The binder covers a largely hydrophobic surface of a bacterial WYL domain-containing protein, made up of β-strands, their adjoining loops and a short helical stretch. In the starting design, a 77-residue minibinder, two helices lie across this surface, while an N-terminal strand and the loop after it add further contacts.

Target sequence: MPNLTSVERLSRFYEEDVNYFTLLKIDYKTNGTRAEIAKVTFAPIEFFDWDCLTIGALGWGQIQIANANVVKIVPKNSRKKWMLELCDTMLEFYPKEIGKIGERIEHFKNIRNVWEKKSD

Starting binder sequence: GDDDDLLVSLEGLKGIKKEDLKKAIKKAFEEYKEDFKEWFVRNIGVPASDADEEVERIFKDILKSALELADEDDDDD

All structures and outcomes described here are computed predictions, untested by experiment. Each trial mutates the parent sequence, the best design up to that point, and is compared with it. Target residues are identified as such; all others belong to the binder.

## Trial 1: E11S

Loop residue E11 sits near the like charge of target D27. When E11S is introduced, the predicted complex is about as tight as before. Serine only grazes target Y28, and the repulsion it removes is probably minor. The parent sequence is kept.

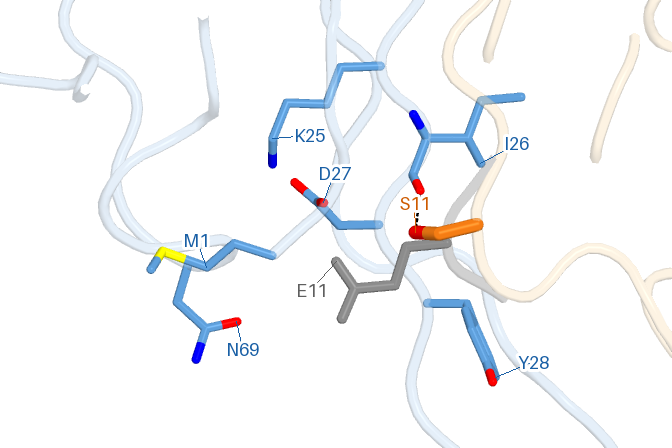
E11S near target D27 and Y28, with the old side chain gray, the new one orange and target residues blue. Only one of the repeated predictions is pictured each time, with dashes for its possible hydrogen bonds; a bond that most other predictions lack is treated as absent in the text.

## Trial 2: L21F+R57I

L21 in helix 1 rests on target I37, and R57 in helix 2 hydrogen-bonds to target Y20. With L21F+R57I, the modelled complex seems more loosely bound, and the pair is dropped. F21 reaches target I26 as well as I37, while I57 has no stable partner. Either the added bulk or the lost hydrogen bond could be responsible.

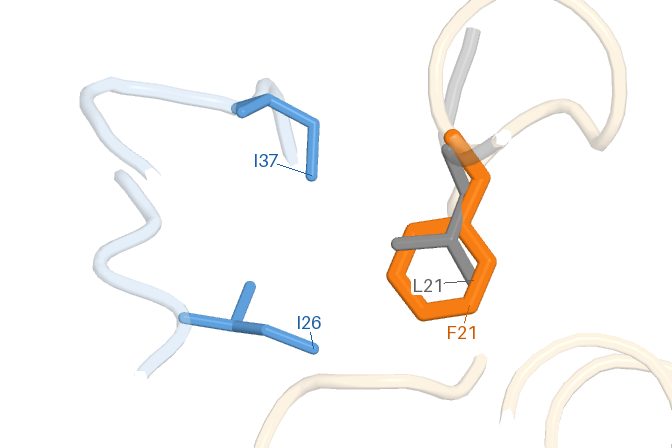
L21F beside target I26 and I37.

## Trial 3: D2K

D2, in the N-terminal loop, brushes target Y20. After D2K, the binder is expected to gain affinity, and this variant becomes the parent sequence. K2 lies only lightly against target N19 and Y20, so direct contacts do not explain the benefit of reversing the charge.

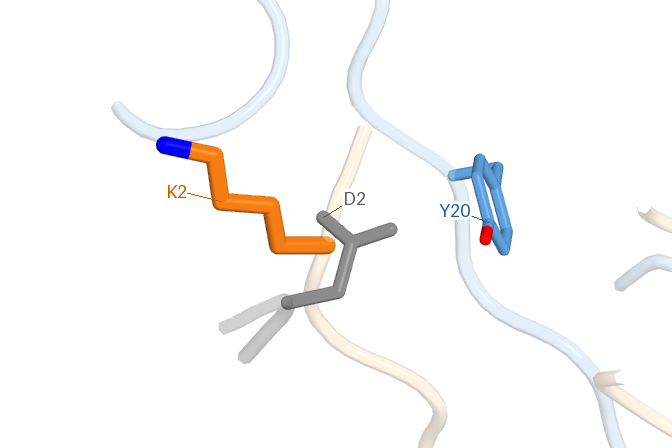
D2K near target Y20.

## Trial 4: F36L+E38D

In helix 1, F36 nestles among target T22, F42, A43 and P44, while E38 skims target K76. Next to the parent sequence, the F36L+E38D variant is predicted to bind far worse and is discarded. L36 keeps only target F42 and P44, D38 has no lasting contact, and Y32 shifts from target I73 and P75 to T41. Leucine may underfill the ring's site, although its effect is not isolated.

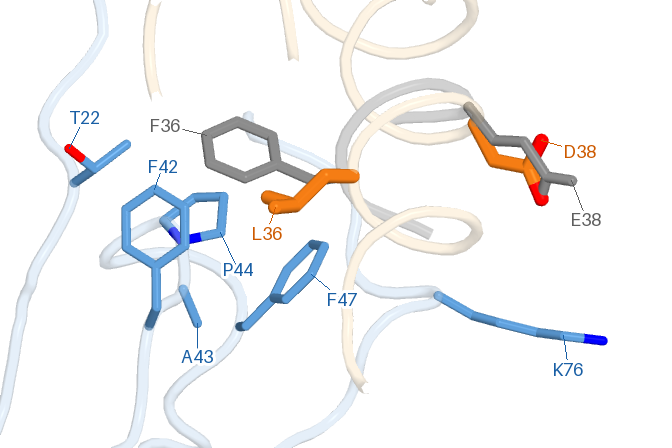
F36L+E38D with target T22, F42, A43, P44 and K76.

## Trial 5: N43V+F59P

N43 in helix 1 contacts target S78 and hydrogen-bonds to the backbone of target R79; F59 in helix 2 lies against target F42. When N43V+F59P is introduced, the computed complex is weaker, so neither is kept. V43 makes only glancing contacts, and P59 no steady ones. Valine lacks a hydrogen-bonding side chain and proline tends to disrupt helices, so both may contribute.

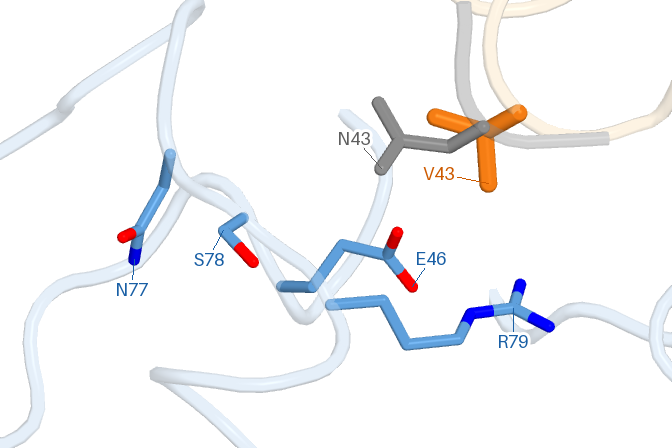
N43V near target E46, S78 and R79.

## Trial 6: A28W+E54L

A28 in helix 1 sits against target V40 and T41, and E54 in helix 2 contacts and hydrogen-bonds to target Y20. With A28W+E54L, the modelled complex seems far more loosely bound, and the parent sequence stands. The binder cannot be placed reliably, leaving its contacts unknown. One plausible cause is that tryptophan cannot fit where a methyl group meets the target strand.

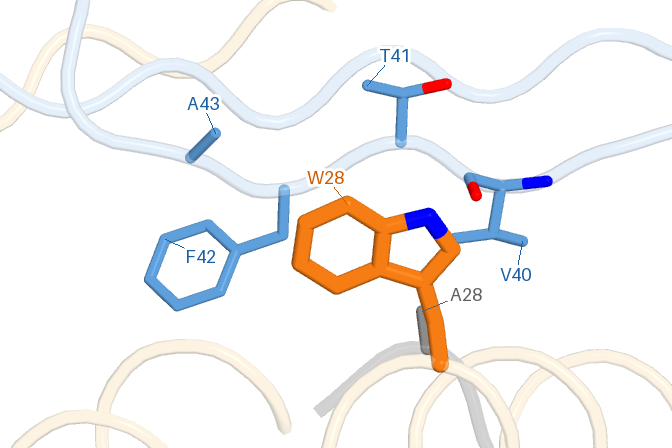
A28W with target V40, T41 and F42.

## Trial 7: L6V+I16H

Strand residue L6 grazes target T22 and L24, and loop residue I16 leans on target Y28 and I37. After L6V+I16H, predicted affinity roughly matches that of the parent sequence, which is retained. V6 brushes target T22. H16 preserves the isoleucine's contacts, adds target A35 and E36, and hydrogen-bonds to the A35 backbone. The cost of desolvating histidine may offset these additions.

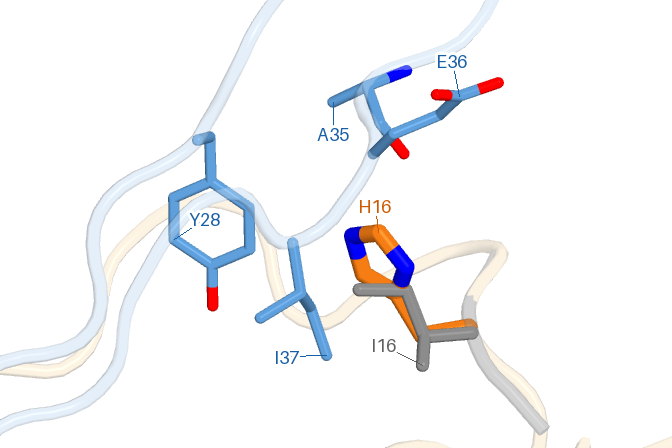
I16H among target Y28, A35, E36 and I37.

## Trial 8: F40G+I62M

F40 in helix 1 contacts target Y20, and I62 in helix 2 covers target L24 and F42. Next to the parent sequence, the F40G+I62M variant is expected to bind about equally well and is not adopted. G40 loses its contact, but M62 adds target T22 and L7 forms a backbone hydrogen bond with target L24. Gains and losses may cancel.

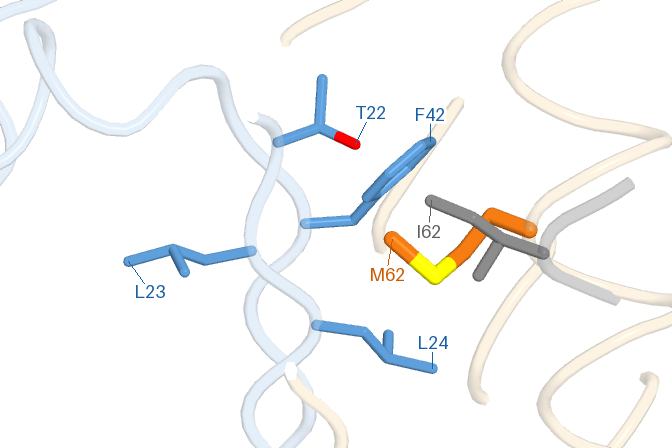
I62M beside target T22, L24 and F42.

## Trial 9: D5L+I62A

Strand residue D5 lightly touches target F21 and T22, while I62 rests on target L24 and F42. When D5L+I62A is introduced, the predicted complex is tighter, and both mutations enter the parent sequence. L5 only grazes target T22, and A62 keeps target F42. These sparser contacts do not explain the gain, though removing a charge or trimming helix 2 might let the binder settle differently.

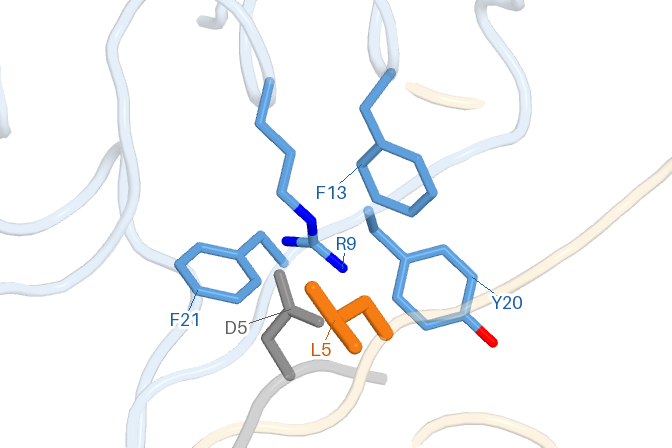
D5L near target R9, F13, Y20 and F21, with the old binder superposed on the new pose.

## Trial 10: L10Q+A24L

Loop residue L10 contacts target P2, and A24 in helix 1 contacts target I37. With L10Q+A24L, the modelled complex seems about as tightly bound, leaving the parent sequence unchanged. Q10 moves to target A68, while the binder's new L24 stays on target I37. The larger side chain finds no additional partner, which may be why little changes.

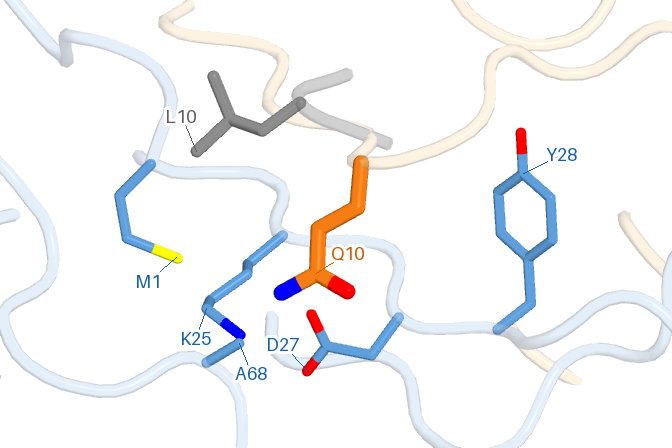
L10Q near target K25, Y28 and A68, with the old binder superposed on the new pose.

## Trial 11: A28L+D35L

A28 faces target V40 and T41. Further along helix 1, D35 contacts target F47 and P75 and forms a salt bridge with target K76. After A28L+D35L, the binder shows a large predicted loss in affinity, and the pair is rejected. No dependable binding arrangement emerges. Crowding at position 28 would fit trial 6, but leucine at 35 also cannot form the salt bridge.

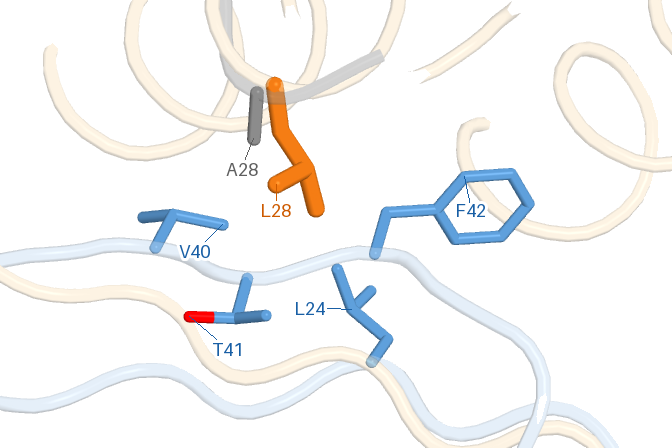
A28L near target V40, T41 and F42, with the variant superposed on the earlier design's pose.

## Trial 12: L5Y+Y32N

L5 skims target T22, and Y32 in helix 1 lies against target I73 and P75. Next to the parent sequence, the L5Y+Y32N variant is predicted to bind worse and is set aside. Y5 engages target R9, F13 and F21, and the binder's N-terminal segment gains backbone pairing with the target. N32, however, merely brushes target F42, and the D35 salt bridge disappears. The losses along helix 1 seem to outweigh the added pairing.

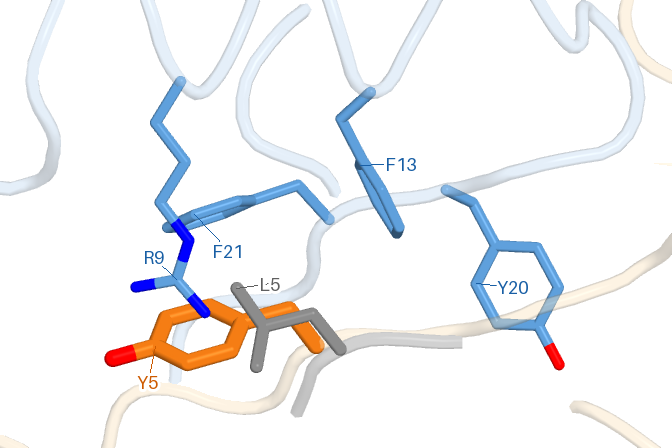
L5Y among target R9, F13, Y20 and F21.

## Trial 13: I16V+Y32L

I16 contacts target Y28, A35 and I37, while Y32 spans target I73 and P75. When I16V+Y32L is introduced, computed binding is essentially no different, so the parent sequence remains. V16 keeps target I37, and L32 keeps target I73. The D35 salt bridge is lost here too, suggesting that hydrophobic contact at position 32 matters more than that charge pair.

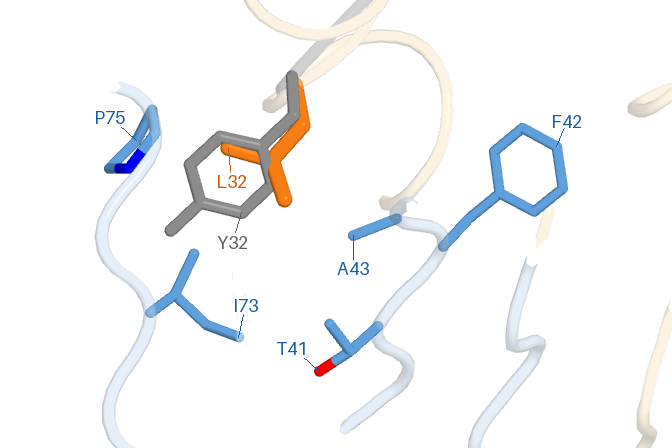
Y32L beside target I73 and P75.

## Trial 14: L6I

L6 makes only marginal contact with target T22. With L6I, the modelled complex seems just about as tightly bound, and the mutation is not retained. I6 contacts target L4, T5, F21 and L23 and pairs with the backbone of target T22 and L24. β-branched residues generally suit strands, but the richer contacts leave the unchanged outcome unexplained.

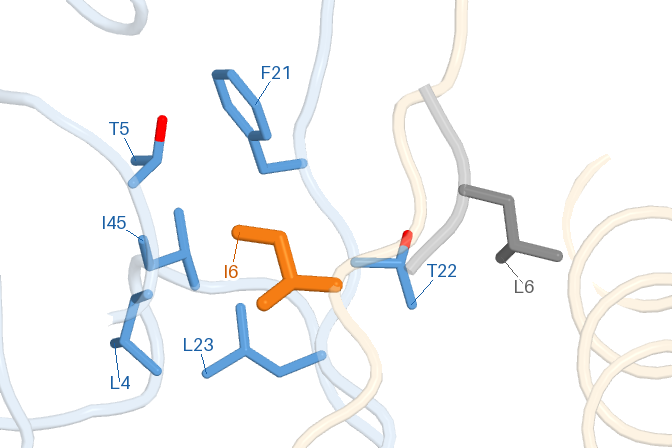
L6I among target L4, T5, F21 and L23, with the old binder superposed on the new pose.

## Trial 15: A28M+F40M

A28 abuts target V40 and T41, and F40 rests on target Y20. After A28M+F40M, expected affinity falls far below that of the parent sequence, which is kept. M28 additionally reaches target F42, while M40 scarcely meets target Y20. D35 loses target F47 and K76, and F36 loses target T22. Since F40G is tolerated in trial 8, the likelier cause is bulk at position 28 displacing helix 1.

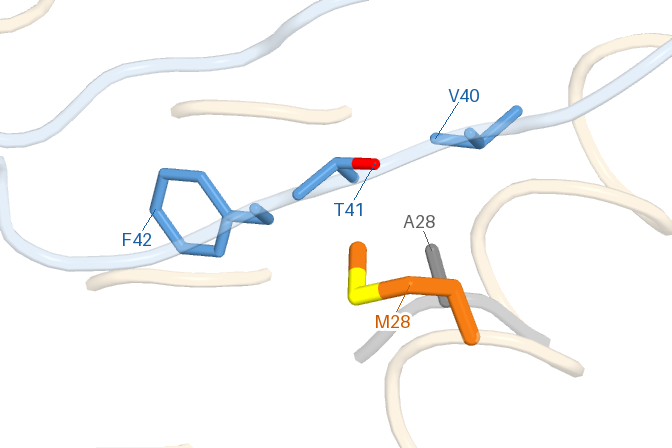
A28M against target V40, T41 and F42.

## Trial 16: E11I+F36L

E11 now leans on target Y28, and F36 sits among target T22, F42, A43 and P44. Next to the parent sequence, the E11I+F36L variant is computed to bind worse and is dropped. I11 keeps target Y28 and adds a hydrogen bond to it through its own backbone. As in trial 4, L36 loses target T22 and A43, and Y32 leaves target I73 and P75. The repetition points to F36L without isolating it.

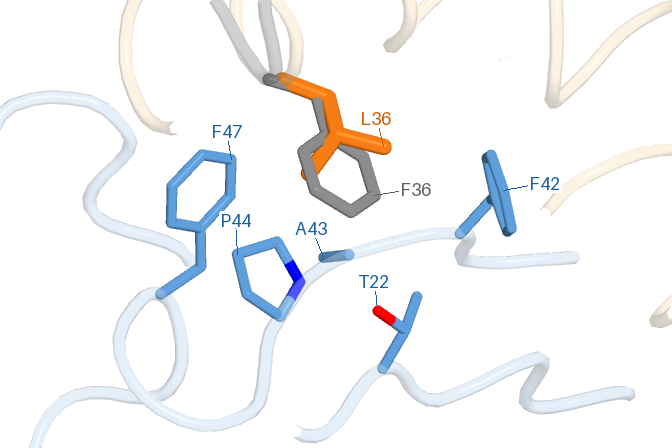
F36L among target T22, F42, A43 and P44.

## Trial 17: R57E

R57 hydrogen-bonds to target Y20. When R57E is introduced, the predicted complex is about equally tight, and the parent sequence stays. E57 has no persistent contact, so the hydrogen bond appears dispensable. This shifts suspicion in trial 2 toward L21F, although isoleucine and glutamate need not behave alike at position 57.

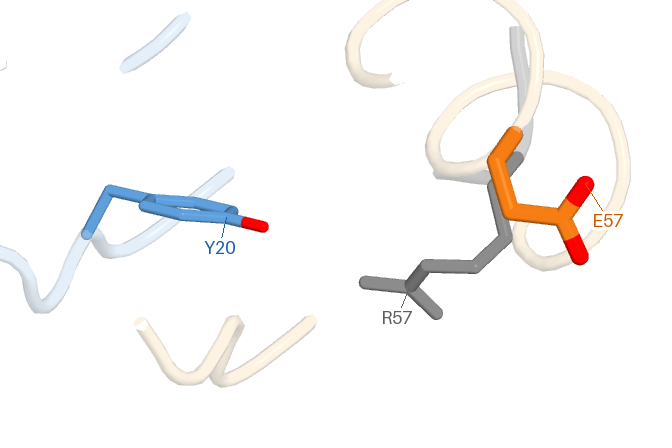
R57E near target Y20.

## Trial 18: G12P+I58Q

Loop residue G12 grazes target Y28, and I58 in helix 2 contacts target Y20, T22 and F42. With G12P+I58Q, the modelled complex seems more tightly bound, and both mutations are carried forward. P12 still only brushes target Y28, but S9 now hydrogen-bonds to that tyrosine. Q58 keeps target Y20 and F42 and hydrogen-bonds to the former. Proline may stiffen the loop, and glutamine may suit the partly polar tyrosine; their contributions cannot be separated.

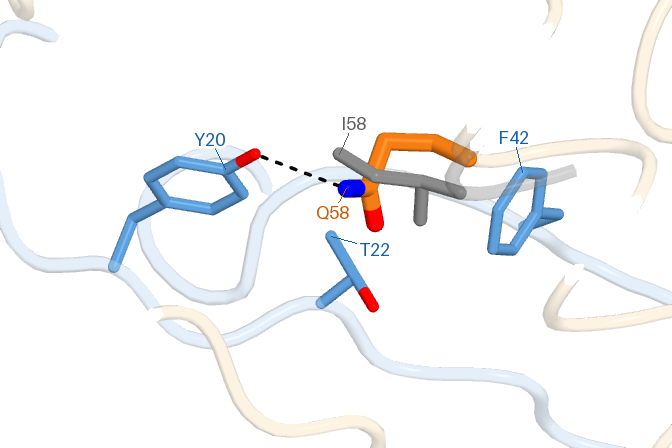
I58Q beside target Y20, T22 and F42.

## Trial 19: G1S+F36M

The terminal G1 skims target V18 and N19, while F36 contacts target T22, F42, A43 and P44. After G1S+F36M, predicted affinity is roughly at parity with the parent sequence, which is retained. S1 rests on target V18, and M36 on target F42, P44 and F47. Like leucine, methionine gives up target T22 and A43, but its longer, flexible chain may compensate by reaching target F47.

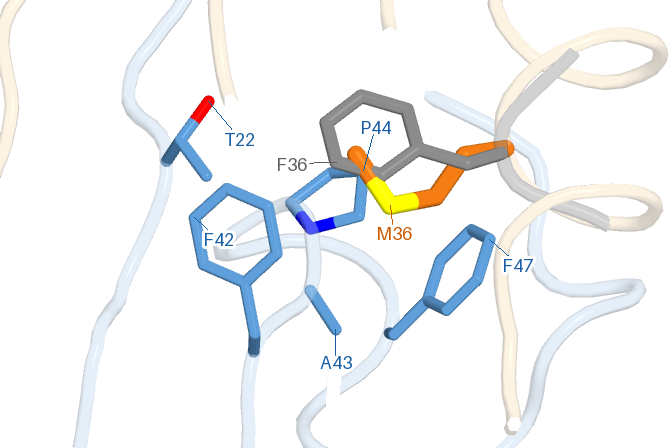
F36M among target T22, F42, P44 and F47.

## The resulting design

The best design overall carries D2K+D5L+G12P+I58Q+I62A, from trials 3, 9 and 18. It is predicted to bind far better than the starting design, and its interface is modelled with confidence.

Final binder sequence: GKDDLLLVSLEPLKGIKKEDLKKAIKKAFEEYKEDFKEWFVRNIGVPASDADEEVERQFKDALKSALELADEDDDDD

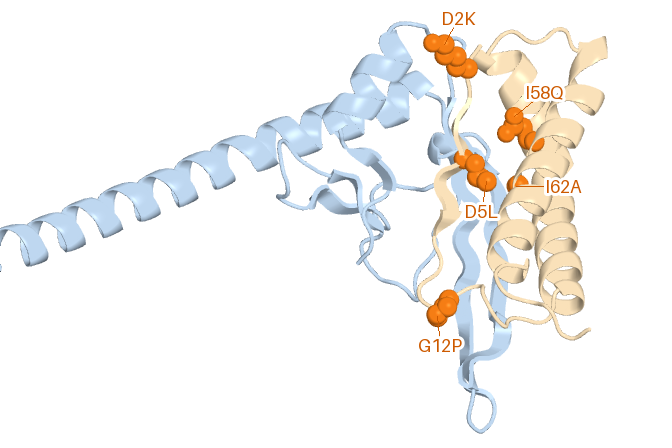
The final complex, with the target pale blue, the binder pale orange and side chains that differ from the start as orange spheres.

## What the target wants from a binder

The predictions favor a closely seated helix 1, with a side chain as small as alanine at position 28 against target V40 and T41. Position 32 suits tyrosine or leucine against target I73, and position 36 suits phenylalanine or methionine over target F42 and P44. W39, which is never varied, extends this hydrophobic face across target Y20, P44 and F47.

In helix 2, the favored design places glutamine at 58 to hydrogen-bond with target Y20, and alanine at 62 against target F42. It also has lysine at 2, leucine at 5 and proline at 12, and its N-terminal backbone pairs with target Y20, T22, L24 and I26. Of these substitutions, only the lysine is assessed alone. Positions 6, 11, 16, 40 and 57 accept at least some changes, and extra contacts do not by themselves raise predicted affinity.

The predictions most strongly disfavor bulk at position 28, followed by leucine at 36, although both inferences rest on paired mutations. More tentatively, they argue against a short polar residue at 32, phenylalanine at 21, and valine at 43 combined with a proline inside helix 2.